# Designing a minibinder against the ferric uptake regulation protein

Target, the bacterial ferric uptake regulation protein: MEKYREIGLKLTPQRLAILNYLDGNKEHPSAEDIYKAVSKKFPMMSFATVYNTLETLRQRGSLIELTIDPDKKRFDPNTKPHHHLICVKCKKIVDIYGDYKLPISNSDKEGFEIIGNHIEFYGICLKCKKGGGE

Starting binder: GRAEELYELMKELAGDNFEKQFGNISKETFERLFEEVLEAMEKEEEEEEPDYLEYFEKFLKLVAKENPDFLEKVKKLSDSEQLNILVVFVEAVQ

The predicted pose of the binder on its target:
């Protein structure tokens, strides 16, 4: 409850629907995806309401904006450390969870104390491998 | 009543300790406290839609008067569980 109070948004049924759609969502939706989903239940919902809610959540640190796809912003409600697999063909994003201890040589460290990482793996997903005789 | 789904959800989330945690709160009492909050919402002059978090927290505080440990138990639920309770509360108001 405390986290919703600190967002600075009046919690209306429409905004609650946006939060509920995002909760546990692993599809990395765009604002348009979210709007389409929630406007089924709230036909009077404006896109501006969706966009402004997402921006407030992002500014508050409750939502991560993914800029991997330069053509549209996508969002990740999982703000805990994790990693991504990214298909360079279709832009599919997959969350992966692991502690990948990557060795860095002492000369490459430049004297840094390494306290963590966030890894984006670029590749070609199974669907694109099978359908892309390119 | 209107709060029946909310009561059953909270009973489910309490699990094996339901009677120990909420044993002195009947369905009838829970429904009465919900109606009290609903009446408070109706009495306030609203220029726009109410802030449902404010009224949900008021409801939790009323239940906590009947069972002093209640609010702390709700705070220990996961974020997803707290969101689910809030969704059901709002649906019960509407």
């Amino acid at each position: 409850m405390e986290k919703y109070r600190e967002i600075g948004l009046k919690l209306t049924p429409q905004r609650l629907a946006i939060l509920n759609y995002l909760d546990g969502n692993k599809e990395h939706p765009s604002a348009e995806d979210i709007y389409k989903a929630v406007s089924k239940k709230f036909p009077m919902m404006s896109f501006a309401t969706v966009y402004n809610t997402l921006e407030t959540l992002r500014q508050r640190g409750s939502l991560i904006e993914l800029t991997i796809d330069p053509d549209k912003k996508r969002f990740d409600p999982n703000t805990k450390p994790h990693h991504h697999l990214i298909c360079v063909k279709c832009k599919k994003i997959v969350d992966i969870y692991g502690d990948y201890k990557l060795p860095i040589s002492n000369s490459d460290k430049e004297g840094f104390e390494i306290i963590g990482n966030h890894i984006e793996f670029y590749g070609i997903c199974l669907k694109c491998k099978k359908g892309g005789g390119e | 009543g209107r709060a029946e789904e909310l009561y059953e959800l909270m009973k489910e989330l309490a699990g094996d300790n339901f009677e120990k945690q909420f044993g002195n709160i009947s369905k009838e009492t829970f429904e009465r406290l919900f109606e009290e909050v609903l009446e408070a919402m109706e009495k306030e002059e609203e220029e726009e839609e109410p802030d449902y978090l404010e009224y949900f927290e008021k409801f939790l505080k009323l239940v906590a008067k009947e069972n002093p440990d209640f609010l702390e138990k709700v705070k220990k639920l996961s974020d997803s569980e707290q969101l689910n309770i809030l969704v059901v509360f709002v649906e019960a108001v509407q």

All structures and outcomes here are computed rather than measured.

## Round 1

Our first template is the starting binder. Its Glu49 and Tyr52 hydrogen-bond to target Lys10 and Leu11, respectively; its Leu53 and Phe56 touch target Met1. If we make E49V/Y52E/L53F/F56L, do we lose affinity?

Result: Yes, predicted affinity falls sharply, with no reliable binding position. Phenylalanine may crowd Leu53's niche among target Met1, Tyr4, Arg5 and Leu11. The template stays unless a variant beats it.

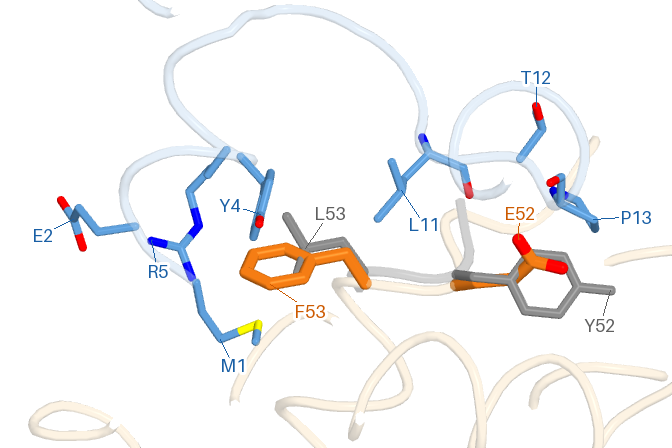
L53F/Y52E overlaid on the template near target Tyr4 and Pro13, with old side chains gray, new ones orange and target residues blue. Each close-up shows one of several predicted models, with close polar atoms joined by dashes; the discussion ignores those that don't recur across predictions.

## Round 2

Binder Leu83 rests against target Tyr4, Leu19 and Asp23. Binder Asp51 and Leu86 contact target Leu11, while Gln94 grazes target Pro13. Should we expect D51E/L83D/L86M/Q94E to boost binding?

Result: No, expect a steep decline. Docking becomes uncertain; aspartate at 83 may repel target Asp23.

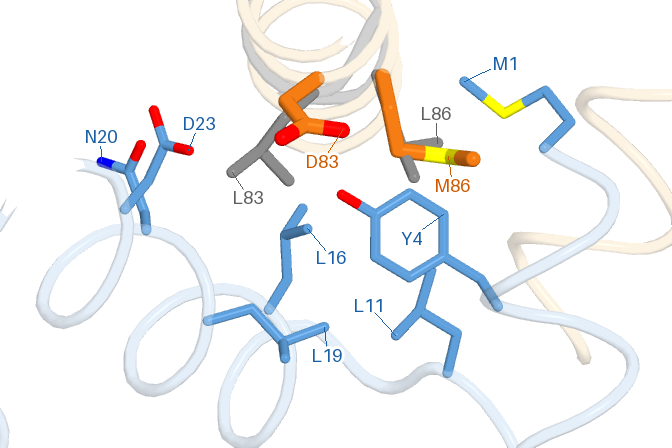
L83D/L86M overlaid on the template near target Leu16, Leu19 and Asp23.

## Round 3

Binder Glu46 has no steady contact, Glu48 pairs with target Lys10, and Tyr52 and Leu53 meet target Leu11. Is E46S/E48F/Y52W/L53K better, worse or equivalent?

Result: A far worse predicted binder, without a dependable complex. Lysine at 53 may sit poorly beside the target's positive Arg5.

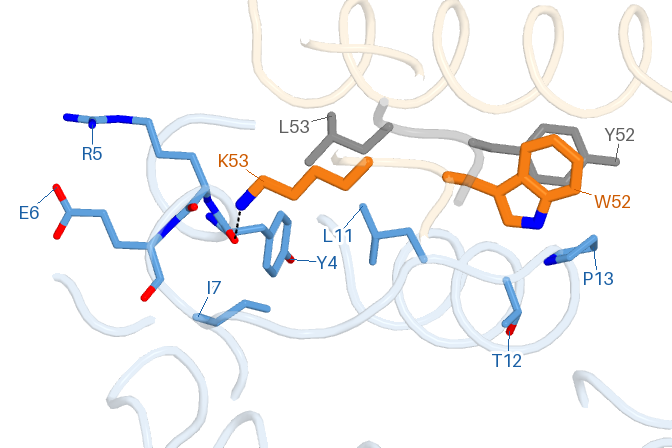
L53K/Y52W near target Arg5, Leu11 and Pro13.

## Round 4

Binder Pro50 brushes target Lys10 through Thr12, and Val87 touches target Leu16 and Asn20. Binder Lys75 and Asn84 lack steady contacts. How does P50I/K75E/N84Q/V87I change predicted affinity?

Result: Predicted affinity rises, and all four replacements enter the template. Glu75 hydrogen-bonds to target Met1's backbone, and Gln84 to target Asn20, which Ile87 also touches. Ile50 still only grazes the target.

Elsewhere, binder Glu49 gains a salt bridge to target Arg15, Ile85 reaches target Met1, and Glu48 loses its bridge. The new hydrogen bonds plausibly help, although no replacement is tested alone.

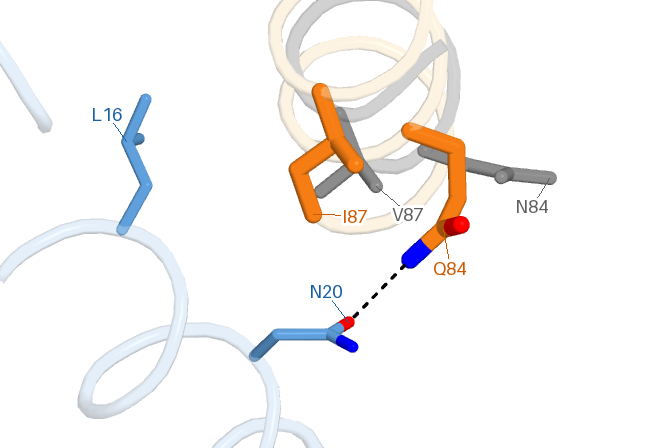
V87I/N84Q beside target Leu16 and Asn20.

## Round 5

Binder Glu75 and Gln82 hydrogen-bond to target Met1, Ile50 skims target Thr12, and Leu83 meets target Leu19. Does I50Y/E75D/Q82M/L83Y cost affinity?

Result: Yes, modelled affinity drops greatly, and placement is unclear. Methionine cannot reproduce glutamine's hydrogen bond, and the shorter aspartate may fall out of reach.

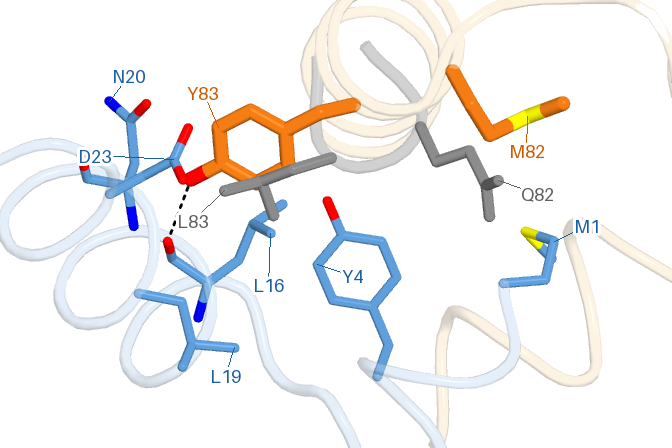
L83Y/Q82M near target Met1, Tyr4 and Leu19.

## Round 6

Binder Glu49 pairs with target Arg15, Gln82 holds target Met1, and Leu53 and Leu83 touch target Tyr4. Should E49K/L53E/Q82R/L83I strengthen binding?

Result: No, expect a large decline. No clear arrangement emerges; reversing the charge at 49 probably repels target Arg15.

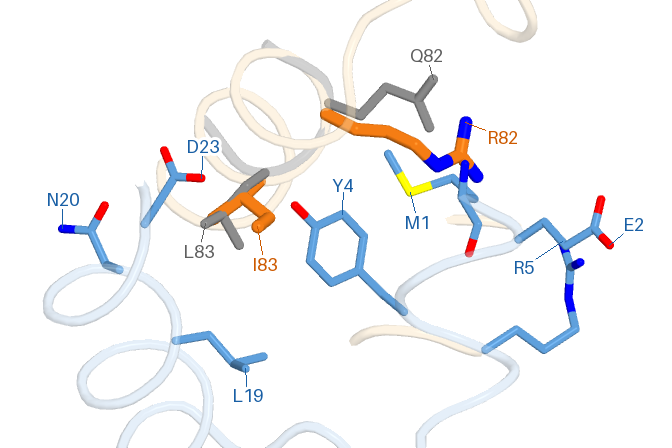
L83I/Q82R overlaid on the template near target Met1 and Leu19.

## Round 7

Binder Leu53 touches target Leu11, Leu60 grazes target Met1, and Leu86 and Val90 cover target Leu16. Is L53V/L60E/L86M/V90M better, worse or equivalent?

Result: Much worse in the prediction, with contacts unresolved. Valine may underfill its niche, while the longer methionines may crowd theirs.

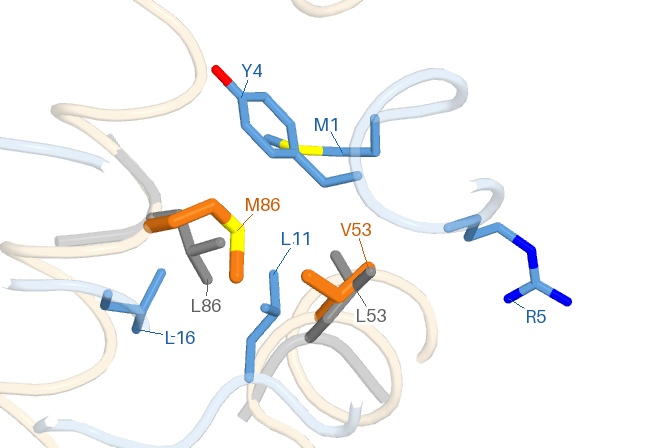
L53V/L86M near target Tyr4, Leu11 and Leu16.

## Round 8

Binder Phe56 touches target Met1, while binder Glu57, Asp79 and Glu91 pair with target Arg5, Lys3 and Lys41, respectively. What does F56N/E57F/D79Q/E91I do to predicted affinity?

Result: Predicted affinity falls steeply, leaving no trustworthy complex. Removing three acids probably weakens attraction to these basic residues.

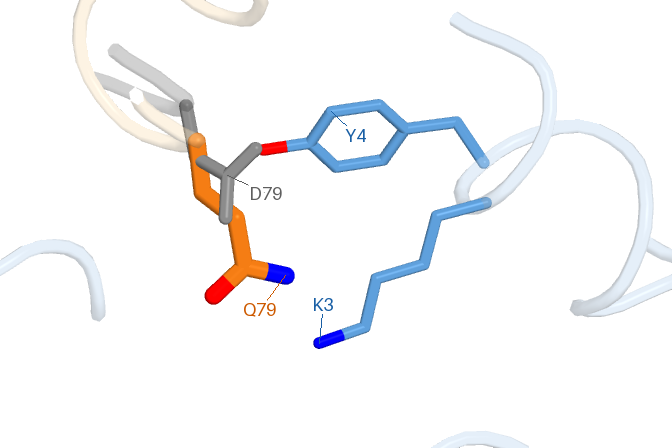
D79Q beside target Lys3 and Tyr4.

## Round 9

Binder Glu49, Tyr52, Leu53 and Leu83 contact target Arg15, Pro13, Leu11 and Leu19, respectively. If we make E49Y/Y52W/L53W/L83R, do we lose affinity?

Result: Yes, a large loss is predicted, and docking is unsettled. Tryptophan and charged arginine may fit poorly where leucines sit.

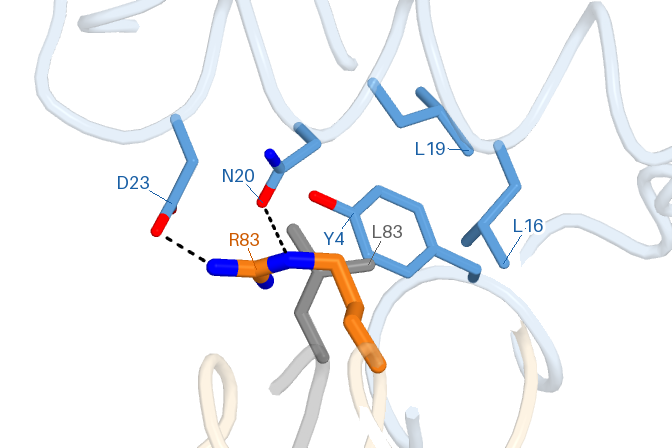
L83R near target Tyr4, Leu19 and Asp23.

## Round 10

Binder Glu49 and Glu91 form salt bridges with target Arg15 and Lys41. Binder Gln82 holds target Met1, which Leu60 only brushes. Should we expect E49M/L60F/Q82R/E91N to boost binding?

Result: No, expect much weaker binding and no definite placement. Losing both salt bridges is a plausible cause.

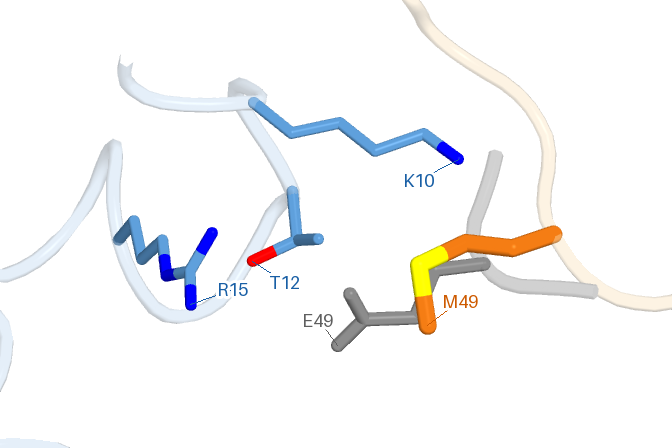
E49M near target Lys10, Thr12 and Arg15.

## Round 11

Binder Asp51 and Gln84 hydrogen-bond to target Leu11 and Asn20; binder Phe56 and Leu83 touch target Met1 and Leu19. Is D51E/F56Q/L83I/Q84L better, worse or equivalent?

Result: A much worse predicted binder, of uncertain orientation. Leucine at 84 forfeits a side-chain hydrogen bond, and even the conservative replacements may disturb the fit.

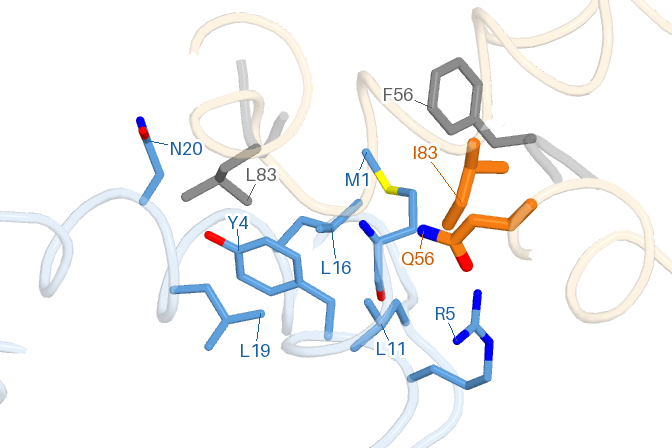
L83I/F56Q overlaid on the template near target Met1, Tyr4 and Leu19.

## Round 12

In the binder's loop, Glu49 pairs with target Arg15, Ile50 skims target Thr12, and Asp51 hydrogen-bonds to target Leu11. Binder Glu75 holds target Met1. How does E49R/I50L/D51Y/E75L shift predicted affinity?

Result: It falls heavily, with no credible interface. Removing these acids probably breaks their polar contacts.

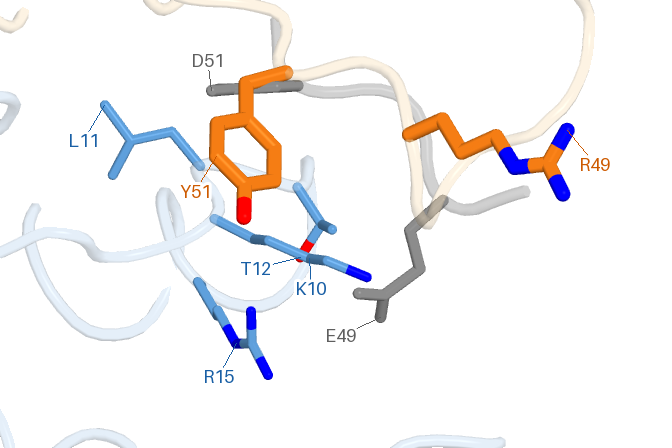
D51Y/E49R near target Lys10, Leu11 and Arg15.

## Round 13

Binder Leu53 and Glu75 contact target Met1, Asp79 pairs with target Lys3, and Leu83 covers target Tyr4 and Leu19. Does L53M/E75V/D79A/L83G cost affinity?

Result: Yes, computed affinity falls sharply. Met53 keeps target Tyr4, Arg5 and Leu11 but loses Met1. Val75 and Ala79 have no steady contacts, and Gly83 merely grazes target Tyr4. Hydrogen bonds from binder Ser80 and Gln84 also vanish, suggesting that their helix loosens despite extra packing by binder Tyr52 and Leu86.

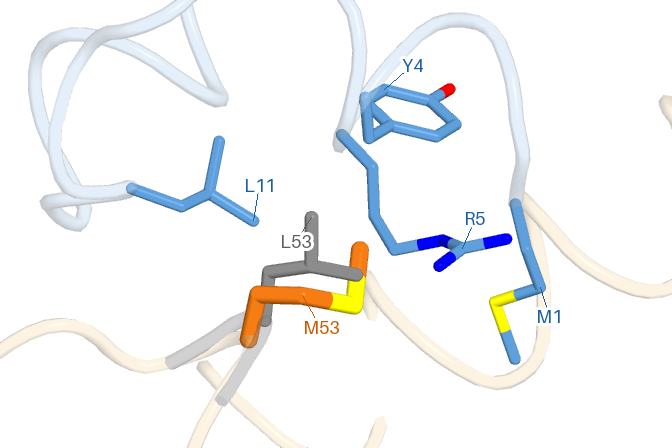
L53M near target Met1, Tyr4, Arg5 and Leu11.

## Round 14

Binder Asp51 and Leu53 contact target Leu11, which Ile50 brushes; binder Ile85 touches target Met1. Should I50D/D51P/L53I/I85L improve binding?

Result: No, expect a severe decline, with the geometry in doubt. Proline lacks aspartate's hydrogen-bonding side chain and may reshape the loop.

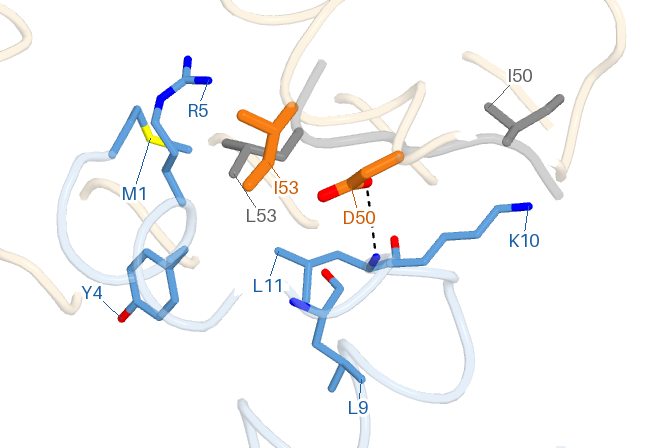
L53I/I50D near target Tyr4, Lys10 and Leu11.

## Round 15

Binder Ser80 hydrogen-bonds to target Asp23; binder Tyr52, Leu83 and Leu86 touch target Pro13, Leu19 and Leu16, respectively. Is Y52V/S80W/L83Y/L86V better, worse or equivalent?

Result: Far worse by prediction, without a convincing fit. Two large aromatics may crowd the surface around target Asp23.

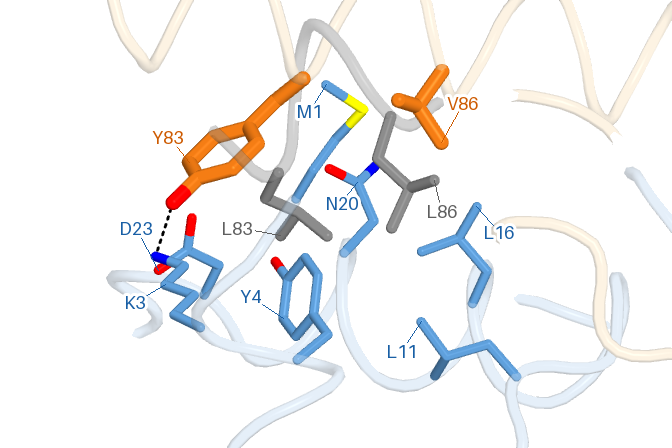
L83Y/L86V near target Tyr4, Leu16 and Asp23.

## Round 16

Binder Glu49 pairs with target Arg15, Leu53 and Glu57 contact target Arg5, and Glu75 holds target Met1. What happens to predicted affinity with E49W/L53E/E57Y/E75N?

Result: It drops steeply, and contacts cannot be assigned. Two salt bridges disappear, and burying glutamate at 53 is probably costly.

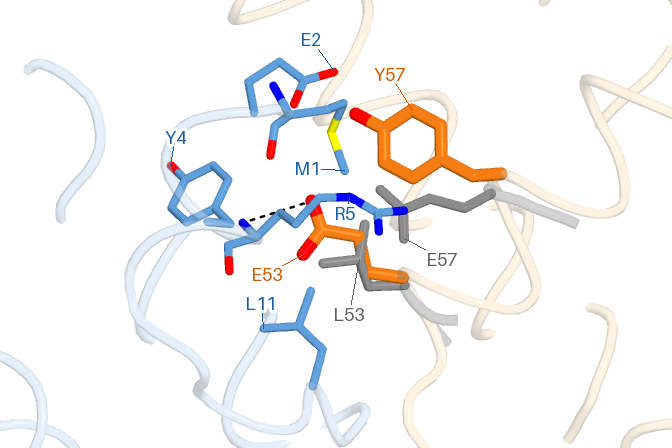
L53E/E57Y near target Tyr4, Arg5 and Leu11.

## Round 17

Binder Leu53, Phe56 and Gln82 surround target Met1, while Leu83 meets target Tyr4. If we make L53W/F56V/Q82L/L83Y, do we lose affinity?

Result: Yes, predicted affinity falls greatly, and docking is unreliable. Hydrophobic character apparently cannot substitute for shape and Gln82's hydrogen bond.

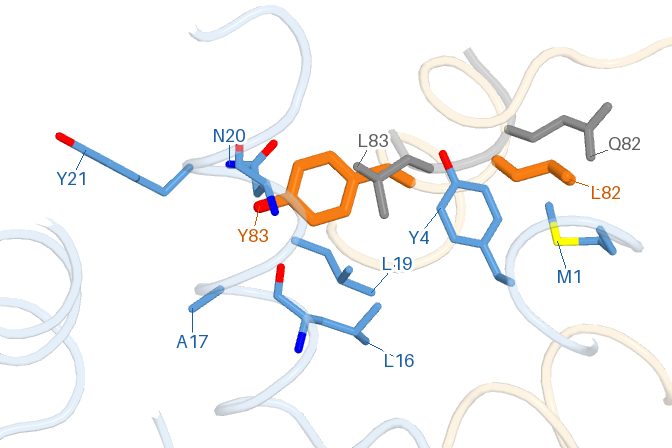
L83Y/Q82L overlaid on the template near target Met1, Tyr4 and Leu19.

## Round 18

Binder Met41 has no steady contact, and Glu57 pairs with target Arg5. Binder Leu86 and Val90 touch target Leu16, with Val90 also meeting target Pro13. Should we expect M41L/E57L/L86I/V90T to boost binding?

Result: Yes, a boost is predicted, and all four replacements join the template. Leu57 trades the salt bridge for packing against target Met1 and Arg5, while Ile86 reaches target Met1, Tyr4 and Leu16. Thr90 keeps valine's partners, and Leu41 stays off the interface.

Binder Glu75 adds packing against target Met1 as Leu53 and Ile85 lose it, and Ile87 gains target Leu16. A better nonpolar fit may explain the improvement, but the credit cannot be divided.

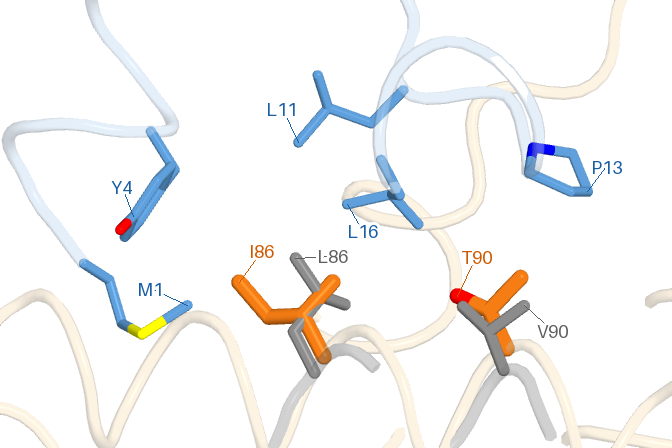
L86I/V90T near target Met1, Tyr4, Pro13 and Leu16.

## Round 19

Binder Asp51 and Leu53 contact target Leu11; binder Phe56 and Ile86 touch target Met1. Is D51K/L53E/F56W/I86V better, worse or equivalent?

Result: A far worse predicted binder, with no secure placement. Lysine at 51 may repel target Lys10, and glutamate probably suits Leu53's largely nonpolar niche poorly.

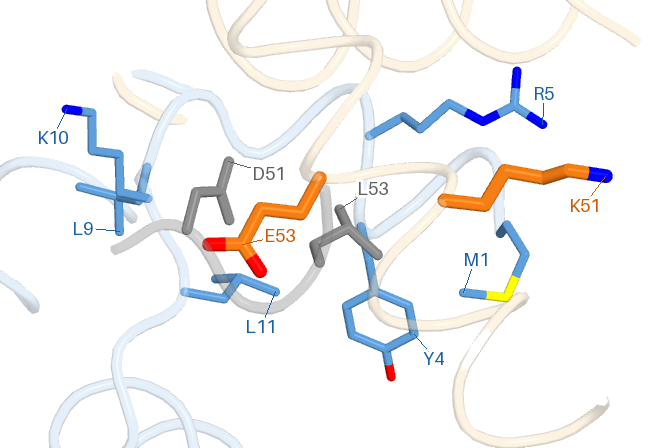
L53E/D51K overlaid on the template near target Arg5, Lys10 and Leu11.

## What the target wants

The best design carries P50I/K75E/N84Q/V87I from round 4 and M41L/E57L/L86I/V90T from round 18, and is predicted to bind far better than the start.

Final binder: GRAEELYELMKELAGDNFEKQFGNISKETFERLFEEVLEALEKEEEEEEIDYLEYFLKFLKLVAKENPDFLEKVEKLSDSEQLQIIIVFTEAVQ

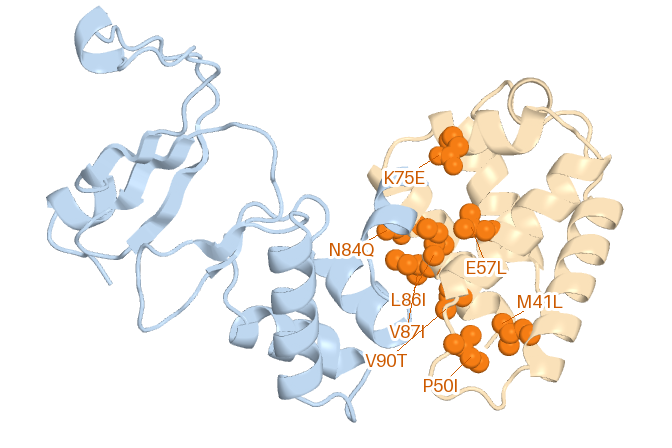
The final complex, with the target pale blue, the binder pale orange and side chains that differ from the start as orange spheres.

The predictions favor a closely fitted nonpolar center. Binder Leu53 lies against target Tyr4 and Leu11, and binder Leu83 against target Tyr4 and Leu19. Binder Phe56, Leu57, Val74 and Ile86 gather around target Met1, while Ile86, Ile87 and Thr90 cover target Leu16.

Around that center, they favor acids and hydrogen-bonding side chains. Binder Glu49, Glu75 and Glu91 pair with target Arg15, Arg5 and Lys41, and binder Asp79 lies against target Lys3. Binder Ser80, Gln82 and Gln84 hydrogen-bond to target Asp23, Met1 and Asn20, while binder Asp51 and the Tyr52 backbone hold target Leu11's backbone.

They disfavor stripping several acids at once, or changing charge, size or branching at binder positions 53 and 83. Every variant altering either leucine fares far worse, although replacements always come in groups, so each position's preference remains an inference.